The target is an anti-sigma factor from Actinomycetota.

Target sequence: MSEPVTLRFPAHASNVALARTTAATLAARLDFTIDQVEDARLAIDEAVSHLITGGDELITCSFTLSDTELRMVVTSTAEHAALPDPEGFGWIVMRALVDDVRAEDIDGLVTLTLLMRGLEPAGA

Starting nanobody, numbered sequentially rather than by an antibody scheme: QLQLVESGGGLVQAGGSLRLSCTASGSRLYYGWFRQGPGKEREFVAYIDLIEGETYYADSVKGRFTISRDNAKNTLYLQMNSLKSEDTAVYYCAADDKFLGGEDVWGKGTRVTVSS

Structure prediction before any mutation:
């Protein structure tokens, strides 16, 4: 286990690519399949996009690699952000692409946690 | 105000093919197809990112379904091949406004029934 790789950037659409590239790179280090690397990229894109405001808020993405697991935690300084709609486009996409997704409102701040696991073959 | 209108649904035999269309009254950068089968929750089928042209598919449809876009007609397609009874559902086109806290836009759906 290592320290998380952390990105912090303004909540602007132009910065979403930083998170996408980082997620793909780290997923590849865990020997994820090509499809899983792309899934991680789309999942983090959806999570970060939920928190985009175009204002002065900052988004923090923390990526933790452990064994065959990629854990991605996304939060922002934005107050009044809504939790994702469980019937909404982004939530349905995230749930389909990752092994677990969780959204929490802590003191008015939304945090999204996404978990992806590599394949668990016998003997691996 | 974006509107999405699906068409192309119908009755088709298992193993057959069908192409769904979704005409948009405006532009977004991210589109998807979703479906809801009898007694089931709405589920993801296919996604297209128009900025980079990348596509994504649910495992249950990979290799059988293809999402595409005709930029000139502002129309999104879902080509469905090798249809199975499990593909029976109402299919929805949706657009995601990922930026500035925008709301999803959903079509009203088009019904696909796959008979054996």
């Amino acid at each position: 286990m290592s320290e998380p790789v952390t990105l912090r950037f303004p909540a602007h659409a132009s910065n979403v690519a930083l998170a996408r590239t980082t997620a793909a790179t780290l997923a590849a280090r865990l020997d994820f399949t090509i499809d899983q690397v792309e899934d991680a990229r789309l999942a983090i894109d959806e999570a970060v996009s939920h928190l985009i405001t175009g204002g002065d808020e900052l988004i923090t993405c923390s990526f933790t690699l452990s064994d065959t697991e990629l854990r991605m935690v996304v939060t922002s300084t934005a107050e009044h952000a809504a939790l994702p709609d469980p019937e909404g486009f982004g939530w349905i996409v995230m749930r389909a692409l990752v092994d677990d997704v969780r959204a929490e409102d802590i003191d008015g701040l939304v945090t999204l946690t996404l978990l992806m696991r590599g394949l668990e073959p016998a003997g691996a | 105000q974006l509107q999405l209108v699906e068409s192309g649904g119908g009755l088709v035999q298992a193993g057959g093919s069908l192409r769904l269309s979704c005409t948009a009254s405006g532009s977004r950068l991210y589109y998807g197809w979703f479906r809801q089968g009898p007694g089931k929750e709405r589920e993801f089928v296919a996604y297209i990112d128009l900025i980079e042209g990348e596509t994504y598919y649910a495992d249950s449809v990979k290799g059988r379904f293809t999402i595409s876009r005709d930029n000139a007609k502002n129309t999104l397609y879902l080509q469905m091949n090798s249809l199975k009874s499990e593909d029976t559902a109402v299919y929805y086109c949706a657009a995601d406004d990922k930026f500035l806290g925008g709301e999803d836009v959903w079509g009203k759906g088009t019904r696909v029934t796959v008979s054996s």

All structures and outcomes here are computed predictions, untested by experiment.

## Mutant 1: p.Tyr31Ile

Can isoleucine replace this tyrosine near the binder's CDR1? The change is computed to be strongly unfavorable against the starting design, which remains the template. Tyr31 only grazes target Phe89, yet the mutant cannot be placed reliably on the target. The ring may support the binder's own structure.

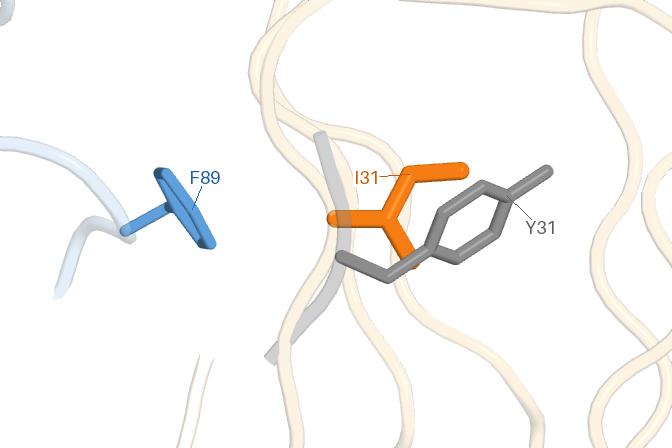
The p.Tyr31Ile site, with the old side chain in gray, the new one in orange and target Phe89 in blue. Throughout, dashed lines are the polar contacts of just the one model drawn; the text counts only contacts that most of the models share.

## Mutant 2: p.Leu100Arg

What does a positive charge do here in CDR3? It is computed to be roughly neutral, so the template stays. Neither leucine nor arginine holds a lasting contact with the target, suggesting that neither side chain contributes much.

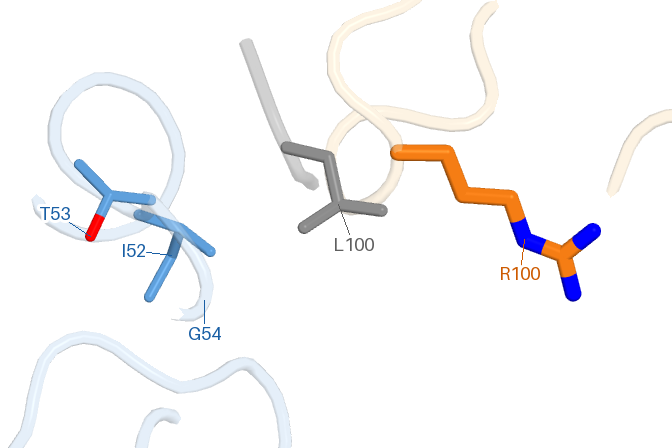
The p.Leu100Arg site with target Ile52, Thr53 and Gly54.

## Mutant 3: p.Asp104Tyr

Does an aromatic ring suit the far end of CDR3? Tyrosine is computed to be unfavorable and is dropped. Binder Asp104 rests against target Phe89 and hydrogen-bonds to its backbone, whereas the mutant's placement is uncertain. Tyrosine probably cannot reproduce that short-range geometry.

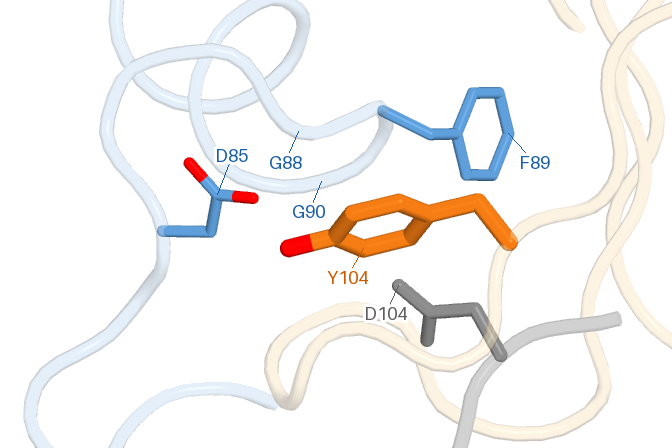
The p.Asp104Tyr site with target Asp85, Gly88, Phe89 and Gly90.

## Mutant 4: p.Glu52Gln

What if this CDR2 acid becomes an amide? The computed effect is about neutral, and glutamate stays. Binder Glu52 forms salt bridges with target Arg20 and Arg41, while glutamine merely brushes Arg20. These bridges may barely repay the cost of taking charges out of water.

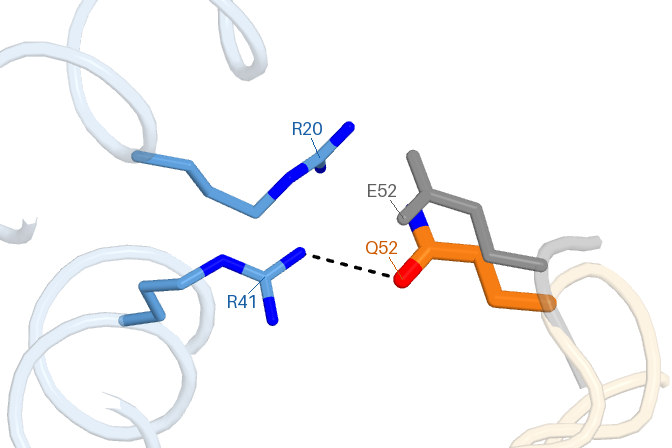
The p.Glu52Gln site with target Arg20 and Arg41.

## Mutant 5: p.Gly32Pro

How does proline fare just after CDR1? It is computed to be highly unfavorable and is rejected. Binder Gly32 makes only glancing contact with target Phe89, but proline yields no dependable complex. Its constrained backbone and missing amide hydrogen may distort the binder's strand.

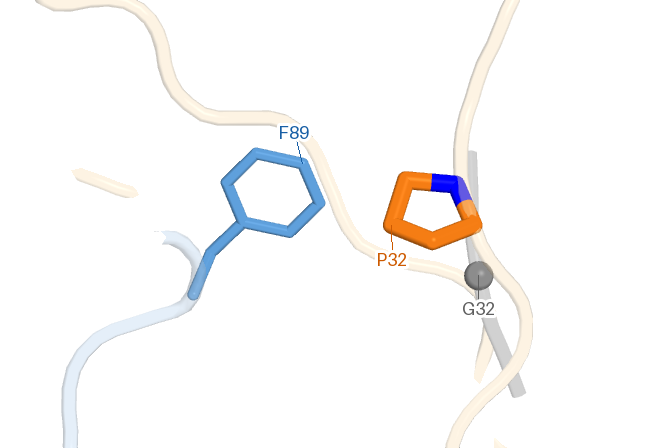
The p.Gly32Pro site with target Phe89.

## Mutant 6: p.Glu52Tyr

Can a ring stand in for the CDR2 acid? The swap is computed to make little difference, leaving the template unchanged. Tyrosine gives up the salt bridges to target Arg20 and Arg41 and lies against Arg20 instead. As with glutamine, the charge seems dispensable.

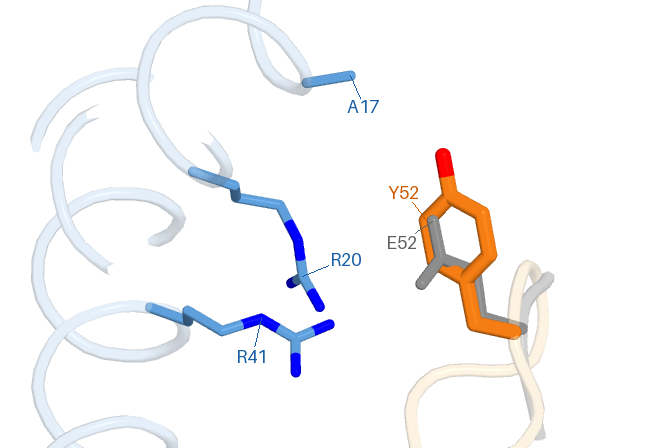
The p.Glu52Tyr site with target Ala17, Arg20 and Arg41.

## Mutant 7: p.Tyr31Trp

What happens with a larger aromatic at binder position 31? Tryptophan is computed to be strongly unfavorable, so tyrosine stays. No reliable complex emerges, which tyrosine's faint contact with target Phe89 does not explain. With isoleucine also disfavored, the site may need tyrosine's particular shape.

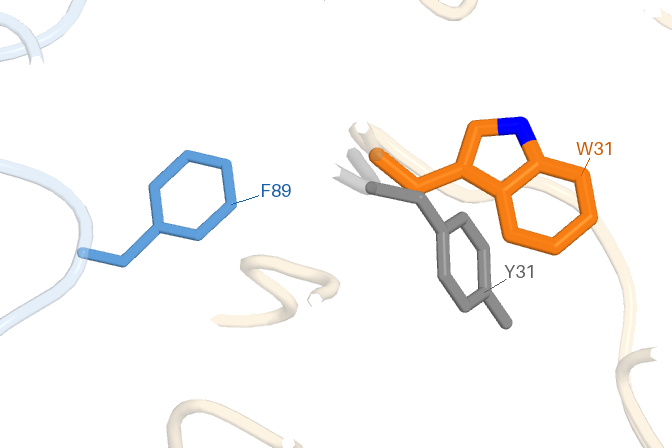
The p.Tyr31Trp site with target Phe89.

## Mutant 8: p.Leu100Gly

What follows from removing this CDR3 side chain? The change is computed to be favorable, and the mutant becomes the template. Binder Leu100 has no persistent partner, but Gly100 forms main-chain hydrogen bonds with the backbone of target Ser49 and Ile52, where a helix gives way to a loop. Glycine probably permits a bend that is difficult for leucine or arginine.

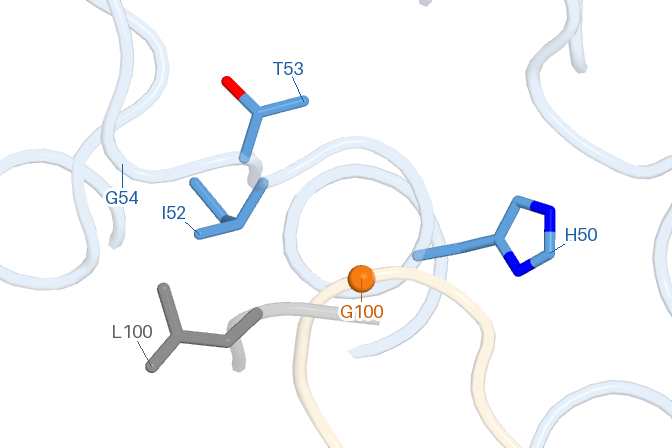
The p.Leu100Gly site with target His50, Ile52, Thr53 and Gly54.

## Mutant 9: p.Tyr56Met

Can methionine replace the tyrosine flanking CDR2? It is computed to be very unfavorable and is not kept. Both residues lie against target Glu38 and Leu42, but other contacts shift. Binder Asp59 approaches the like-charged target Asp35, binder Glu41 loses its salt bridge to target Arg95, and binder Gly100 loses its bond to target Ser49. The rigid ring may help orient the whole binder.

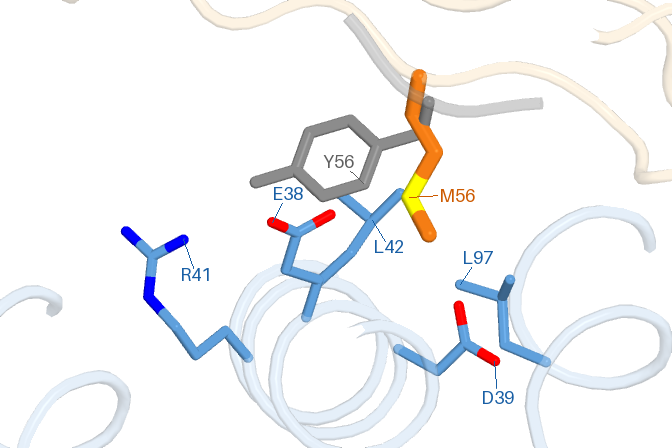
The p.Tyr56Met site with target Glu38, Asp39, Arg41, Leu42 and Leu97.

## Mutant 10: p.Gly101Asn

Does a small polar side chain suit this CDR3 position? Asparagine is computed to be about neutral, and glycine stays. Binder Gly101 skims target His50, while asparagine finds no regular partner. The bond from binder Gly100 to target Ser49 also disappears, apparently at little cost.

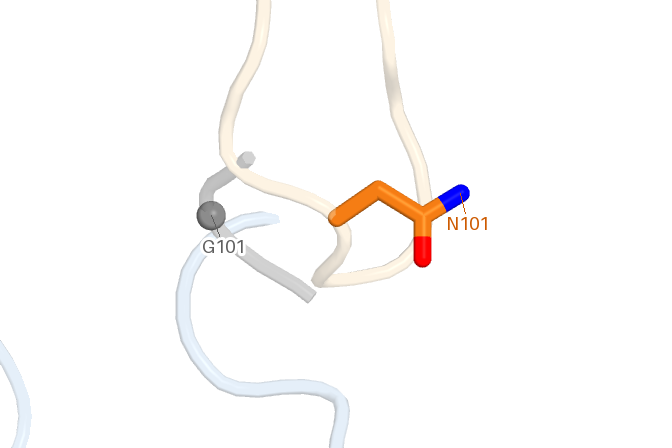
The p.Gly101Asn site, with the old binder laid onto the new pose and no target residue near enough to draw.

## Mutant 11: p.Asp96His

What does histidine do in place of this acid early in CDR3? It is computed to be strongly favorable and joins Gly100 in the template. Binder Asp96 touches target Phe89 but sits near the negative charge of target Glu46. Histidine keeps the Phe89 contact, rests against Glu46 and hydrogen-bonds to it.

Binder Tyr47 also gains a hydrogen bond to that glutamate, while binder Lys98 loses its salt bridge to it. Replacing repulsion with hydrogen bonding probably outweighs that loss.

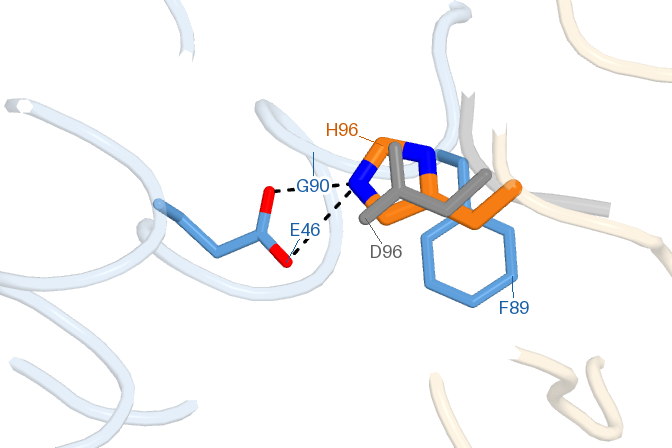
The p.Asp96His site with target Glu46, Phe89 and Gly90.

## Mutant 12: p.Asp104Trp

How does the new template respond to tryptophan at position 104? The change is computed to be highly unfavorable and is discarded. Aspartate fits against target Phe89 and bonds to its backbone, but with tryptophan no trustworthy arrangement is found. As with tyrosine, bulk seems a poor substitute for a compact hydrogen-bond acceptor.

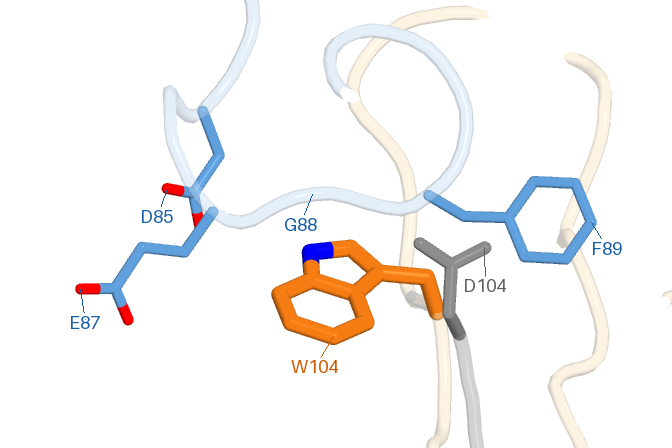
The p.Asp104Trp site with target Asp85, Glu87, Gly88 and Phe89.

## Mutant 13: p.Phe99Tyr

Does adding a hydroxyl to this CDR3 ring matter? It is computed to be essentially neutral, and the template keeps phenylalanine. Both rings nestle against target Ala13, Ser49 and Ile52, so the shared aromatic surface appears to be what counts.

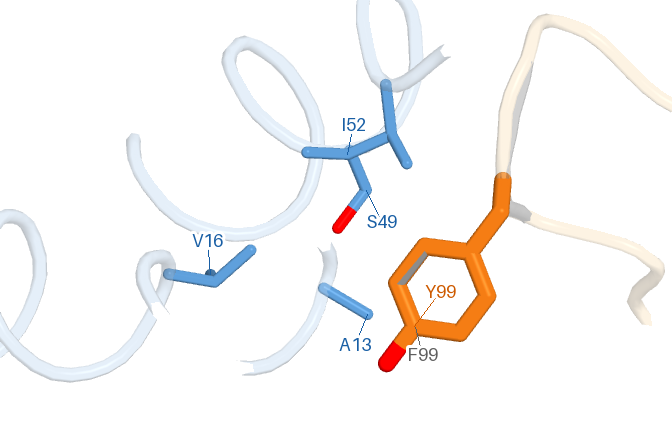
The p.Phe99Tyr site with target Ala13, Val16, Ser49 and Ile52.

## Mutant 14: p.His96Ile

Can a branched hydrocarbon serve at binder position 96? Isoleucine is computed to be strongly unfavorable, so histidine stays. Contact with target Phe89 survives, but the packing and hydrogen bond with target Glu46 vanish. Histidine therefore seems to offer more than the absence of a negative charge.

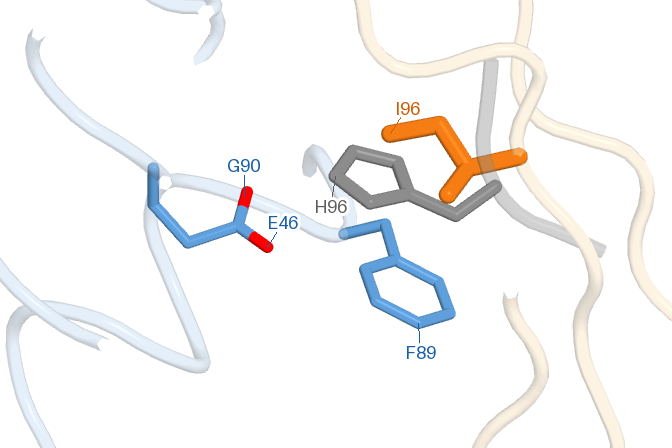
The p.His96Ile site with target Glu46, Phe89 and Gly90.

## Mutant 15: p.Asp104Arg

What does reversing the charge at binder position 104 do? The reversal is computed to be very unfavorable and is set aside. Arginine keeps neither aspartate's hydrogen bond nor its packing with target Phe89. Binder His96 also stops packing against target Glu46, and the template's backbone bond between binder Gly101 and target His50 is lost. Asp104 may thus steady much of CDR3.

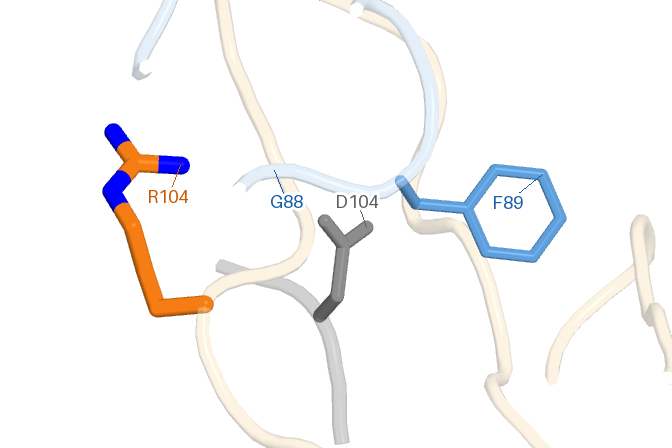
The p.Asp104Arg site with target Gly88 and Phe89.

## Mutant 16: p.His96Phe

Can another flat ring take histidine's place? Phenylalanine is computed to be strongly unfavorable, and the template stands. Histidine engages target Glu46 and Phe89, whereas this mutant has no well-defined position on the target. Like isoleucine, phenylalanine lacks a side-chain donor for the glutamate, which may explain the loss.

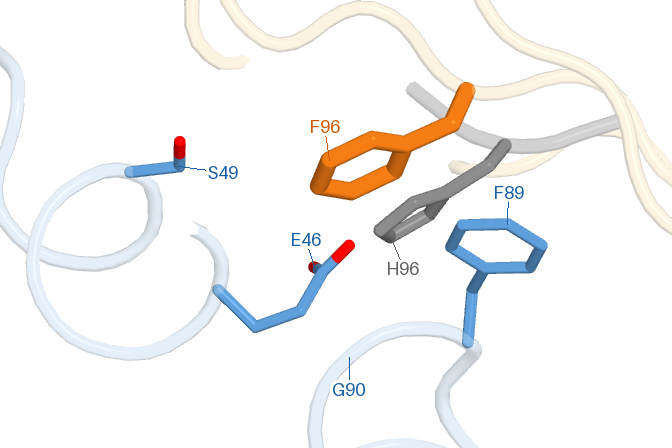
The p.His96Phe site with target Glu46, Ser49, Phe89 and Gly90.

## Mutant 17: p.Phe99Met

How does a flexible hydrophobic chain fare at binder position 99? It is computed to be unfavorable and is not carried forward. Phenylalanine covers target Ala13, Ser49 and Ile52, while methionine scarcely reaches Ile52. Binder Gly100 and Gly101 lose their backbone bonds to target Ser49 and His50, although binder Lys98 regains its salt bridge with target Glu46. A ring probably keeps this loop seated.

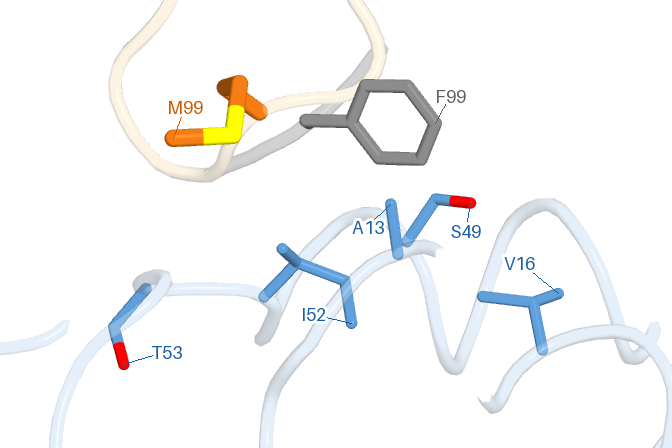
The p.Phe99Met site with target Ala13, Val16, Ser49, Ile52 and Thr53.

## Mutant 18: p.Ala94Trp

What does a large side chain do at the base of CDR3? The change is computed to be highly unfavorable, so alanine remains. Binder Ala94 sits directly against target Phe89, and the mutant gives no convincing complex. Tryptophan likely fills the space that the target's ring needs.

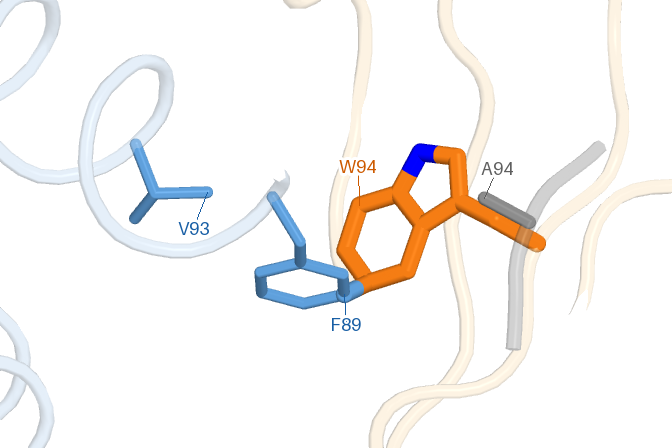
The p.Ala94Trp site with target Phe89 and Val93.

## Mutant 19: p.Tyr47Glu

Does an acid suit the start of CDR2? Glutamate is computed to be strongly unfavorable, and tyrosine is retained. Both touch target Leu42 and Phe89, but tyrosine's hydrogen bond to target Glu46 gives way to neighboring negative charges. Packing is also lost between binder Tyr56 and target Glu38, and between binder His96 and target Glu46. Repulsion is the likely cause, echoing binder Asp96.

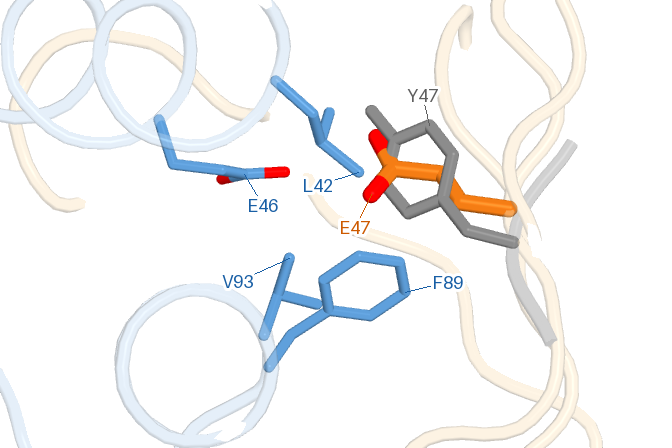
The p.Tyr47Glu site with target Leu42, Glu46, Phe89 and Val93.

## The resulting design

The best design carries p.Asp96His + p.Leu100Gly, which together are computed to be strongly favorable relative to the start.

Its sequence: QLQLVESGGGLVQAGGSLRLSCTASGSRLYYGWFRQGPGKEREFVAYIDLIEGETYYADSVKGRFTISRDNAKNTLYLQMNSLKSEDTAVYYCAAHDKFGGGEDVWGKGTRVTVSS

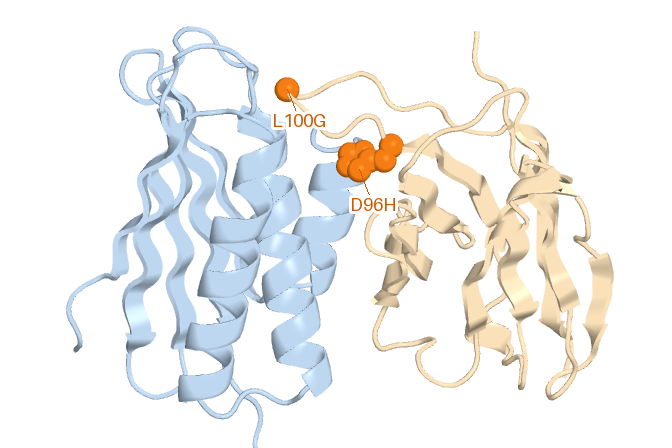
The whole final complex, with the target in pale blue, the binder in pale orange and the side chains that differ from the start as orange spheres.

## What this target wants

The predictions favor a binder that surrounds target Phe89 with Phe34, Tyr47, His96 and Trp106, while a small Ala94 leaves room and a compact Asp104 bonds to the target backbone. Binder Phe34 and Phe44 cover the adjoining hydrophobic helix, though neither is varied here. Beside target Glu46, the preference is for hydrogen-bonding rings, namely binder His96 and Tyr47.

Further along CDR3, the models favor an aromatic residue at 99 and glycine at 100, allowing backbone pairing with target Ser49, His50 and Ile52. They also favor keeping binder Tyr31, Gly32 and Tyr56, whereas positions 52 and 101 tolerate the changes tried. They disfavor acids facing target Glu46, purely nonpolar side chains at binder position 96, bulk at 94 or 104, and methionine in place of the rings at 56 or 99.